How does a small helical protein hold on to a surface where greasy side chains lie among charged and polar ones? The target here, a core-binding (CB) domain-containing protein from Oscillospiraceae, poses that problem. Its mostly helical site offers tyrosines, an isoleucine and a methionine to cover, alongside lysines and asparagines that need new partners wherever they lose water.

Target sequence: MEELFKEWLANHTTLSANSVYKYSRAIVSISNDMISEKVLSASLYTITSSGDLTPLIKEIYSNASFMQKDKRGNKMYSNALNHYYDFLKER

Starting minibinder, 69 residues: NPPGKPESQMTPDERREYRQDQRMAKQADPVVRRIYLESMLRNALAAGKKGAREARRARRQLAELAAAQ

The predicted pose of the binder on its target:
Amino acid sequence: MEELFKEWLANHTTLSANSVYKYSRAIVSISNDMISEKVLSASLYTITSSGDLTPLIKEIYSNASFMQKDKRGNKMYSNALNHYYDFLKER
Amino acid sequence: NPPGKPESQMTPDERREYRQDQRMAKQADPVVRRIYLESMLRNALAAGKKGAREARRARRQLAELAAAQ
């Protein structure tokens, strides 16, 4: 899913190549952190529908450690989740 | 790009990209944006007085989101 997501971002948004890379890798970072904290059982790139993503986003946003990291990152991680949601919704 | 850098320490290109990202965050799908704001409010309230400013910001943005729908 990572390569499909990168391709979709490049073709459907005005994001720079650097931002496309940043957001695609942010999904990996979120997945690894949330698996380590047992919030997720697998990478978010295994999720193929926006309907399946929504409850996971609720659990991720309920994690205080994630919300603090997102704040320190100027919302980079929540922005990545927003883009991934839109990608899954549009595919 | 390093996360968490203050805007005053950004290059002009970094600042432009940061501002674009902030605009796009405000344009997030209402479903996901509401979940984010509700979680931000809940976490801010749990922090008590230390979270009061953030709680006020979250409430304002939730009201703005509701008014736009």

All structures and binding outcomes here are computed predictions, not measurements. At the start, the binder's first helix meets the polar region around target K22, Y23 and N74, while its second helix covers target I57, Y61, M67 and Y85. Each mutant is made from the parent sequence, meaning the best design so far, and replaces it only if predicted to bind better.

## Mutant 1: V32->H

When V32->H is applied, contact with the target should strengthen. In the binder's second helix, V32 rests against target I57 and Y85. Histidine keeps both contacts and adds a hydrogen bond to target T54, which valine's side chain cannot make. Binder Y36 also gains a hydrogen bond to target D70. These additions plausibly outweigh the losses, which include the salt bridge from binder D29 to target K89. H32 enters the parent sequence.

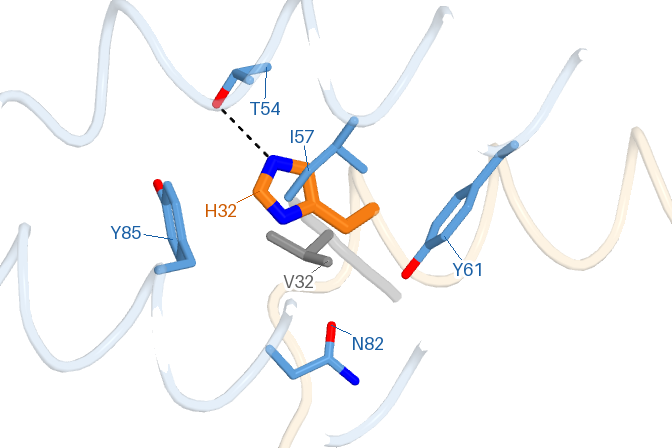
V32->H near target T54, I57 and Y85, with the old side chain gray, the new one orange and target residues blue. Each close-up shows one of several predicted models, with close polar atoms joined by dashes; the text counts only contacts that most of the models share.

## Mutant 2: E17->D + A28->W

The E17->D + A28->W variant is predicted to bind the target worse. In the first helix, D17 keeps hydrogen bonds to target S16 and S19. In the following loop, where alanine touches only target N82, tryptophan also reaches K75, S78 and N79. However, binder G4, D21 and H32 lose polar links to target R72, K22 and T54, respectively. The broader contact may come at the expense of the fit elsewhere, though neither substitution can be singled out.

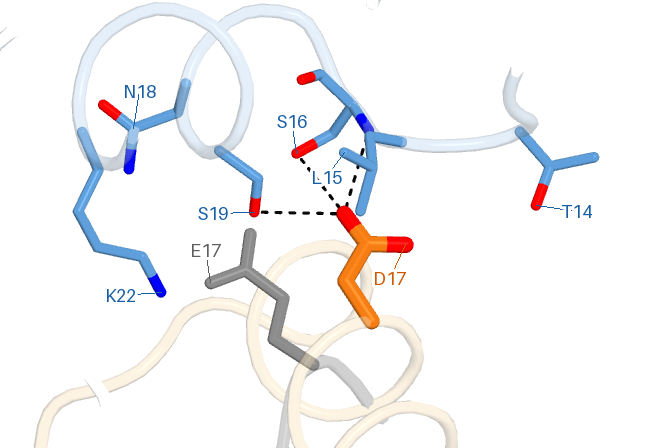
E17->D beside target L15, S16 and S19.

## Mutant 3: D21->Q

In the D21->Q variant, the modelled bond with the target is far weaker than in the parent sequence. From the first helix, D21 forms a salt bridge with target K22 and hydrogen bonds with target Y23 and, through its backbone, N79. Glutamine is longer and uncharged, and this mutant cannot be placed reliably on the target. The aspartate appears important in this particular sequence.

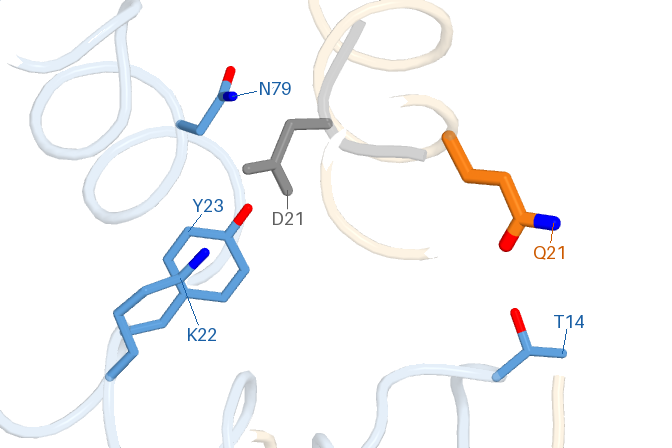
D21->Q laid onto the parent's pose, near target K22, Y23 and N79.

## Mutant 4: N43->M

The N43->M variant's affinity for the target is estimated to be lower than that of the parent sequence. N43, in the second helix, only grazes target A64 and M67. Methionine settles against M67, a natural hydrophobic pairing, but binder D21 loses its salt bridge to target K22. That distant loss may outweigh the local gain.

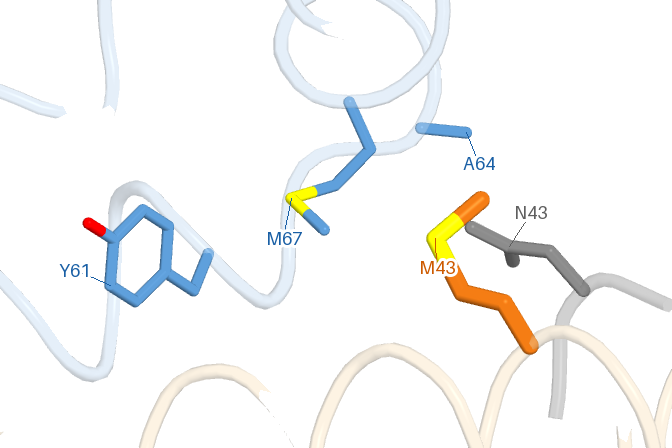
N43->M beside target Y61, A64 and M67.

## Mutant 5: K5->R + D21->H

The K5->R + D21->H change seems to hurt predicted binding severely. K5, in the binder's opening loop, hardly reaches target N74, and arginine preserves its charge. Histidine at 21 puts a ring in place of the carboxylate paired with target K22. No dependable complex emerges. Mutant 3 makes position 21 the likelier cause, but the effects are not separated.

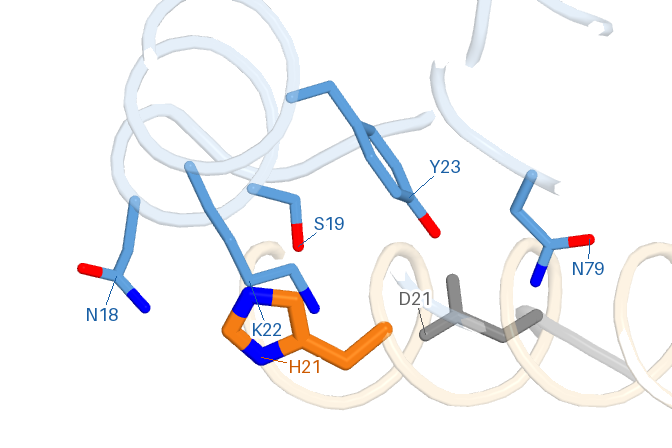
D21->H laid onto the parent's pose, near target K22, Y23 and N79.

## Mutant 6: G4->L + I35->Q

Swapping in G4->L + I35->Q is expected to leave a much weaker binder. Loop residue G4 makes a backbone-to-backbone hydrogen bond with target R72, and I35, in the second helix, lies against target K58 and Y61. Leucine could restrict the loop, and glutamine could suit the nonpolar contact poorly. The mutant has no trustworthy pose in which to check either idea.

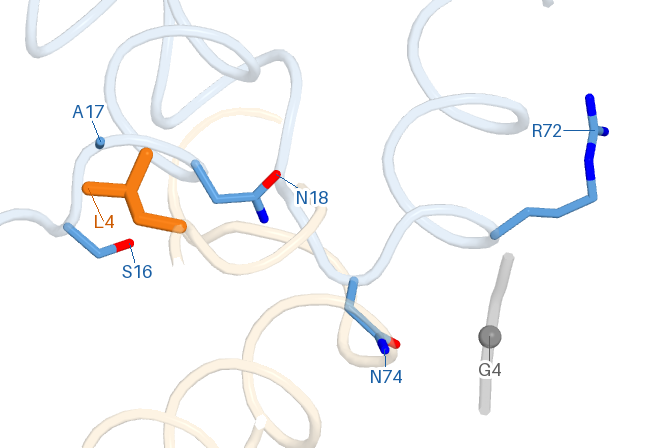
G4->L laid onto the parent's pose, near target R72 and N74.

## Mutant 7: H32->S + I35->T

When H32->S + I35->T is applied, contact with the target should weaken sharply. The original residues sit a turn apart and together cover target I57, K58, Y61 and Y85. With both replaced, the binder's placement becomes uncertain. Small hydroxyl-bearing side chains probably cover too little of this hydrophobic surface.

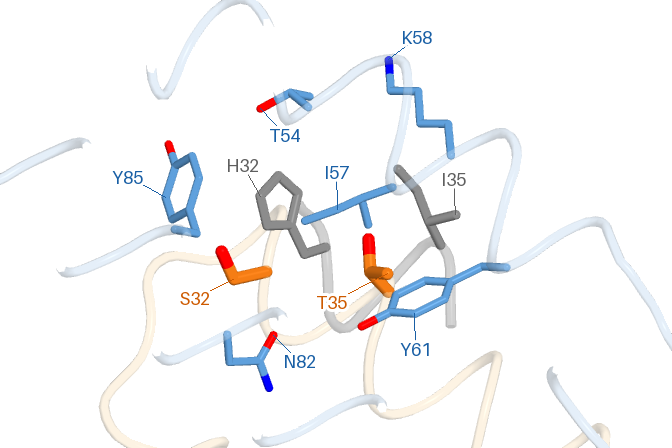
H32->S + I35->T laid onto the parent's pose, near target I57, K58, Y61 and Y85.

## Mutant 8: D29->A + Y36->S

The D29->A + Y36->S variant is predicted to bind far worse. Loop residue D29 leans on target Y85. In the second helix, Y36 nestles among target Y61, M67, K75 and S78 and hydrogen-bonds to D70. The mutant yields no convincing complex. Removing such a well-connected ring is the likely explanation, although the change at 29 may contribute.

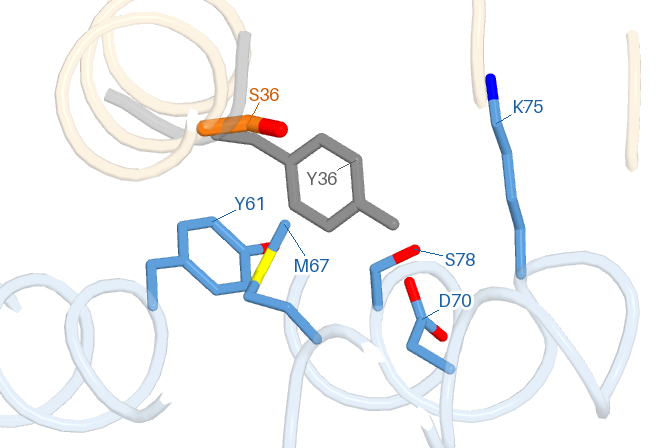
Y36->S among target Y61, M67, D70, K75 and S78.

## Mutant 9: D21->Q + H32->L

In the D21->Q + H32->L variant, the modelled bond with the target is stronger than in the parent sequence. Q21 gives up the salt bridge to target K22, keeps the hydrogen bond to Y23 and adds one from its side chain to N79. Binder L32 loses the hydrogen bond to target T54 but fits against I57, N82 and Y85. Binder A25 gains a backbone hydrogen bond to target N79, and binder D29 pairs with target K89 again.

Mutant 3 differs from this one only at position 32, so leucine is much preferred to histidine when Q21 is present. Its hydrophobic fit may seat the binder so that glutamine can use its amide. A substitution that fails alone can thus belong to an improved combination. Both are carried forward.

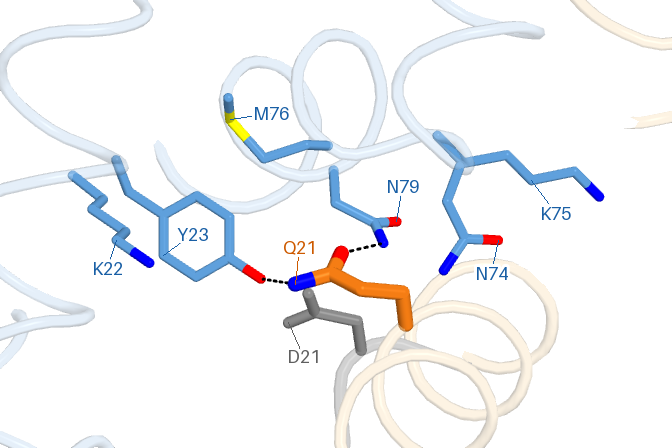
D21->Q among target K22, Y23, N74 and N79.

## Mutant 10: S39->A + M40->E

The S39->A + M40->E variant's affinity is estimated to be higher than that of the parent sequence. In the second helix, S39 touches target Y61 and hydrogen-bonds to its backbone. Alanine forgoes that bond and sits against both Y61 and M67, nonpolar neighbours that plausibly suit a methyl group. Binder M40 has no consistent contact, and E40 merely brushes target M67 and K75, though its charge may complement the lysine. Either substitution could be responsible, and both join the parent sequence.

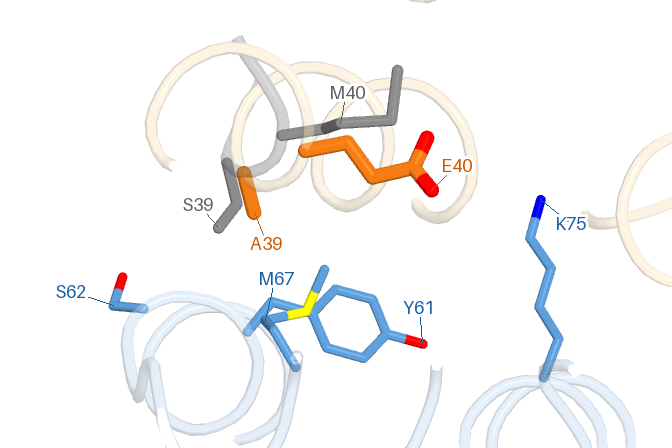
S39->A + M40->E beside target Y61, M67 and K75.

## Mutant 11: A25->L

The A25->L change seems to hurt predicted binding greatly. In the first helix, A25 hydrogen-bonds through its backbone to target N79. Leucine replaces this with side-chain contact to target K75 and N79, while binder Q22 loses its hydrogen bonds to target N74 and K75. The added bulk probably disturbs a close polar fit, and a new salt bridge from binder E40 to target K75 does not compensate.

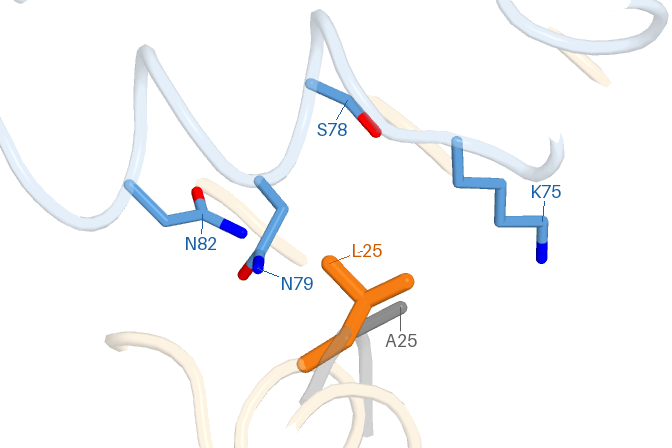
A25->L near target K75, S78, N79 and N82.

## Mutant 12: M24->E + V31->E

Swapping in M24->E + V31->E is expected to leave an about equally good binder. In the first helix, E24 retains methionine's contact with target Y23 and adds hydrogen bonds to Y23 and H83. Position 31, in the second helix, only skims target T54 with either side chain. Binder Q22 and D29 lose polar links to target K75 and K89, respectively, perhaps cancelling the gain. The parent sequence stays.

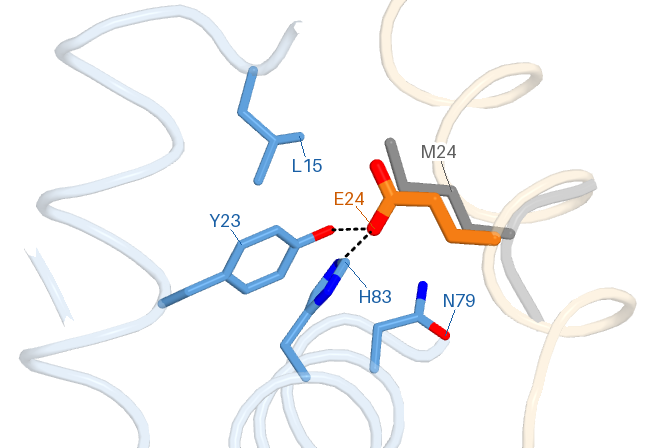
M24->E near target L15, Y23 and H83.

## Mutant 13: M24->E + N43->M

When M24->E + N43->M is applied, the strength of contact should persist roughly unchanged. E24 again bonds to target Y23 and H83, and M43 makes fuller contact with target M67 than asparagine does, but binder Q22 lets go of target K75. Unlike in mutant 4, there is no salt bridge at binder position 21 to lose, which may explain why methionine is tolerated. Neither substitution is kept.

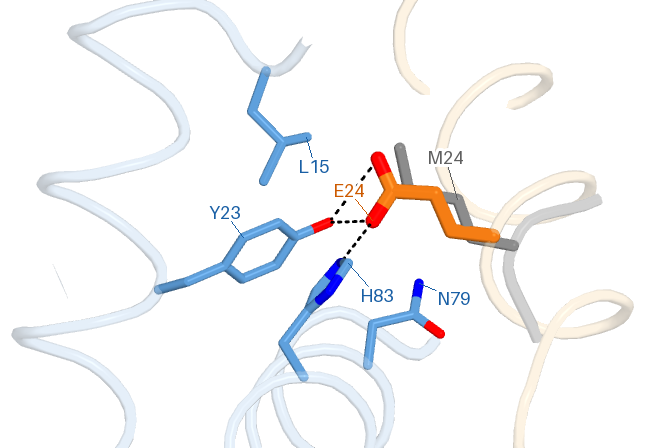
M24->E with target Y23, N79 and H83.

## Mutant 14: M24->E

The M24->E variant is predicted to bind about as well as the parent sequence. On its own, glutamate shows the same exchange: hydrogen bonds to target Y23 and H83 appear, and the one from binder Q22 to target K75 disappears. Stripping water from a carboxylate also has a cost, so its new bonds may bring little net benefit. M24 stays.

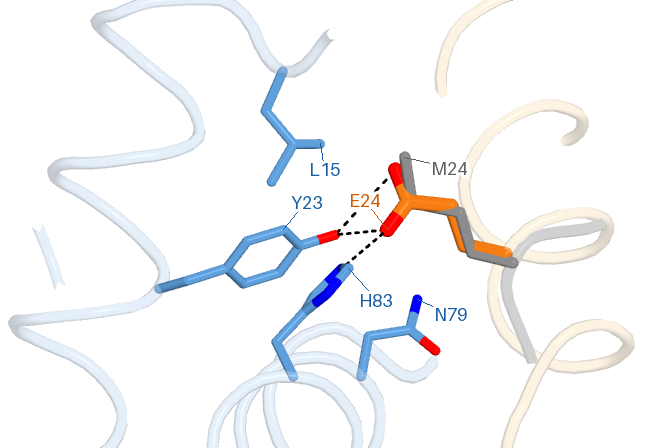
M24->E beside target L15, Y23, N79 and H83.

## Mutant 15: A39->L + E40->V

In the A39->L + E40->V variant, the modelled bond is weaker than in the parent sequence. Although larger than alanine, L39 keeps target Y61 but loses M67, and binder V40 scarcely reaches that methionine. Binder Q21 and Q22 lose contacts with target N74, and binder Y36 sits less snugly against target D70. Crowding at 39 is plausible, as is a cost from removing the charge at 40.

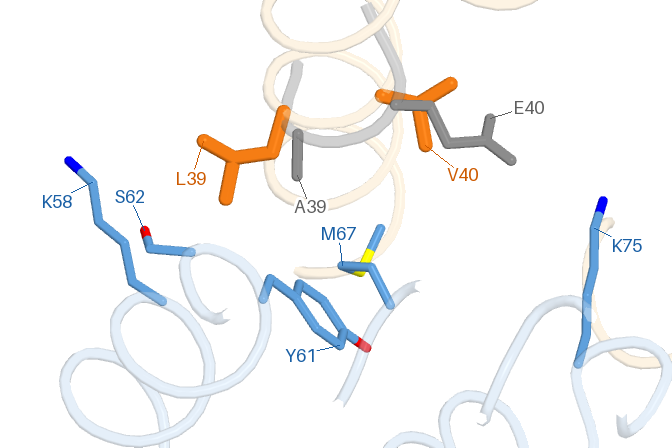
A39->L + E40->V near target Y61, M67 and K75.

## Mutant 16: D29->N + R42->K

The D29->N + R42->K variant's affinity is estimated to be lower than that of the parent sequence. N29 still rests on target Y85 but, being neutral, cannot form the salt bridge to K89. In the binder's second helix, K42 loses arginine's faint contact with target Y61 and S62. Binder Q22 also loses hydrogen bonds to target N74 and K75. These polar losses probably matter, though neither substitution is tested alone.

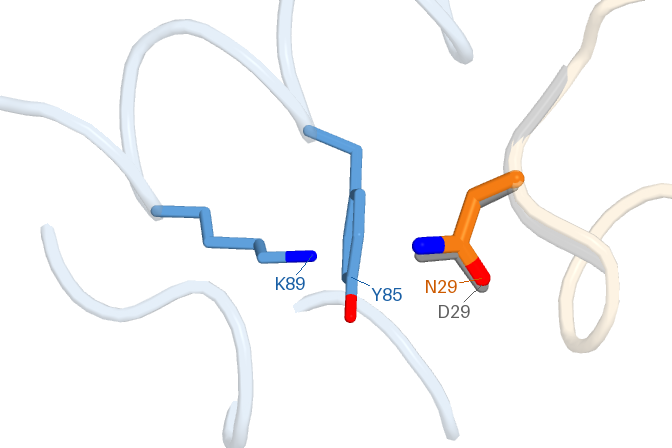
D29->N beside target Y85 and K89.

## What the target wants

The best design is mutant 10, predicted to bind far better than the start. It carries D21->Q + V32->L + S39->A + M40->E, and its interface is modelled with confidence.

Final sequence: NPPGKPESQMTPDERREYRQQQRMAKQADPVLRRIYLEAELRNALAAGKKGAREARRARRQLAELAAAQ

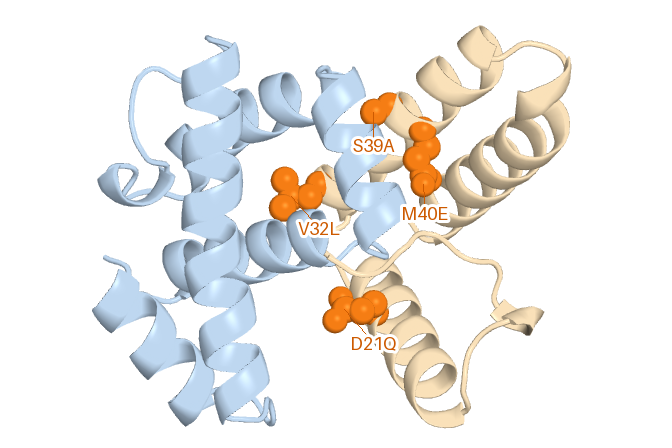
The whole final complex, with the target pale blue, the binder pale orange and side chains that differ from the start as orange spheres.

The predictions favor a hydrophobic face on the binder's second helix: leucine at 32 against target I57 and Y85, isoleucine at 35 against target K58 and Y61, and a small alanine at 39 against target Y61 and M67. Tyrosine at 36 serves both kinds of chemistry, with its ring on that same patch and a hydrogen bond to target D70.

On the first helix, they favor a close polar fit. Binder Q21, when accompanied by L32, bonds to target Y23 and N79, binder Q22 bonds to target N74 and K75, and a small residue at 25 leaves the backbone within reach of target N79. Acidic side chains at binder positions 17, 29 and 54 pair with target K22, K89 and K71, respectively. Binder positions 24 and 31 tolerate glutamate without clear gain.

The predictions argue against bulk at 25 and against replacing D21 while histidine occupies 32. Less directly, since the evidence comes from paired substitutions, they discourage small or polar replacements at 35 and 36, serine at 32, bulk at 39 and removal of the charge at 29. They favor an added contact only when it is worth more than whatever it disturbs elsewhere in the interface.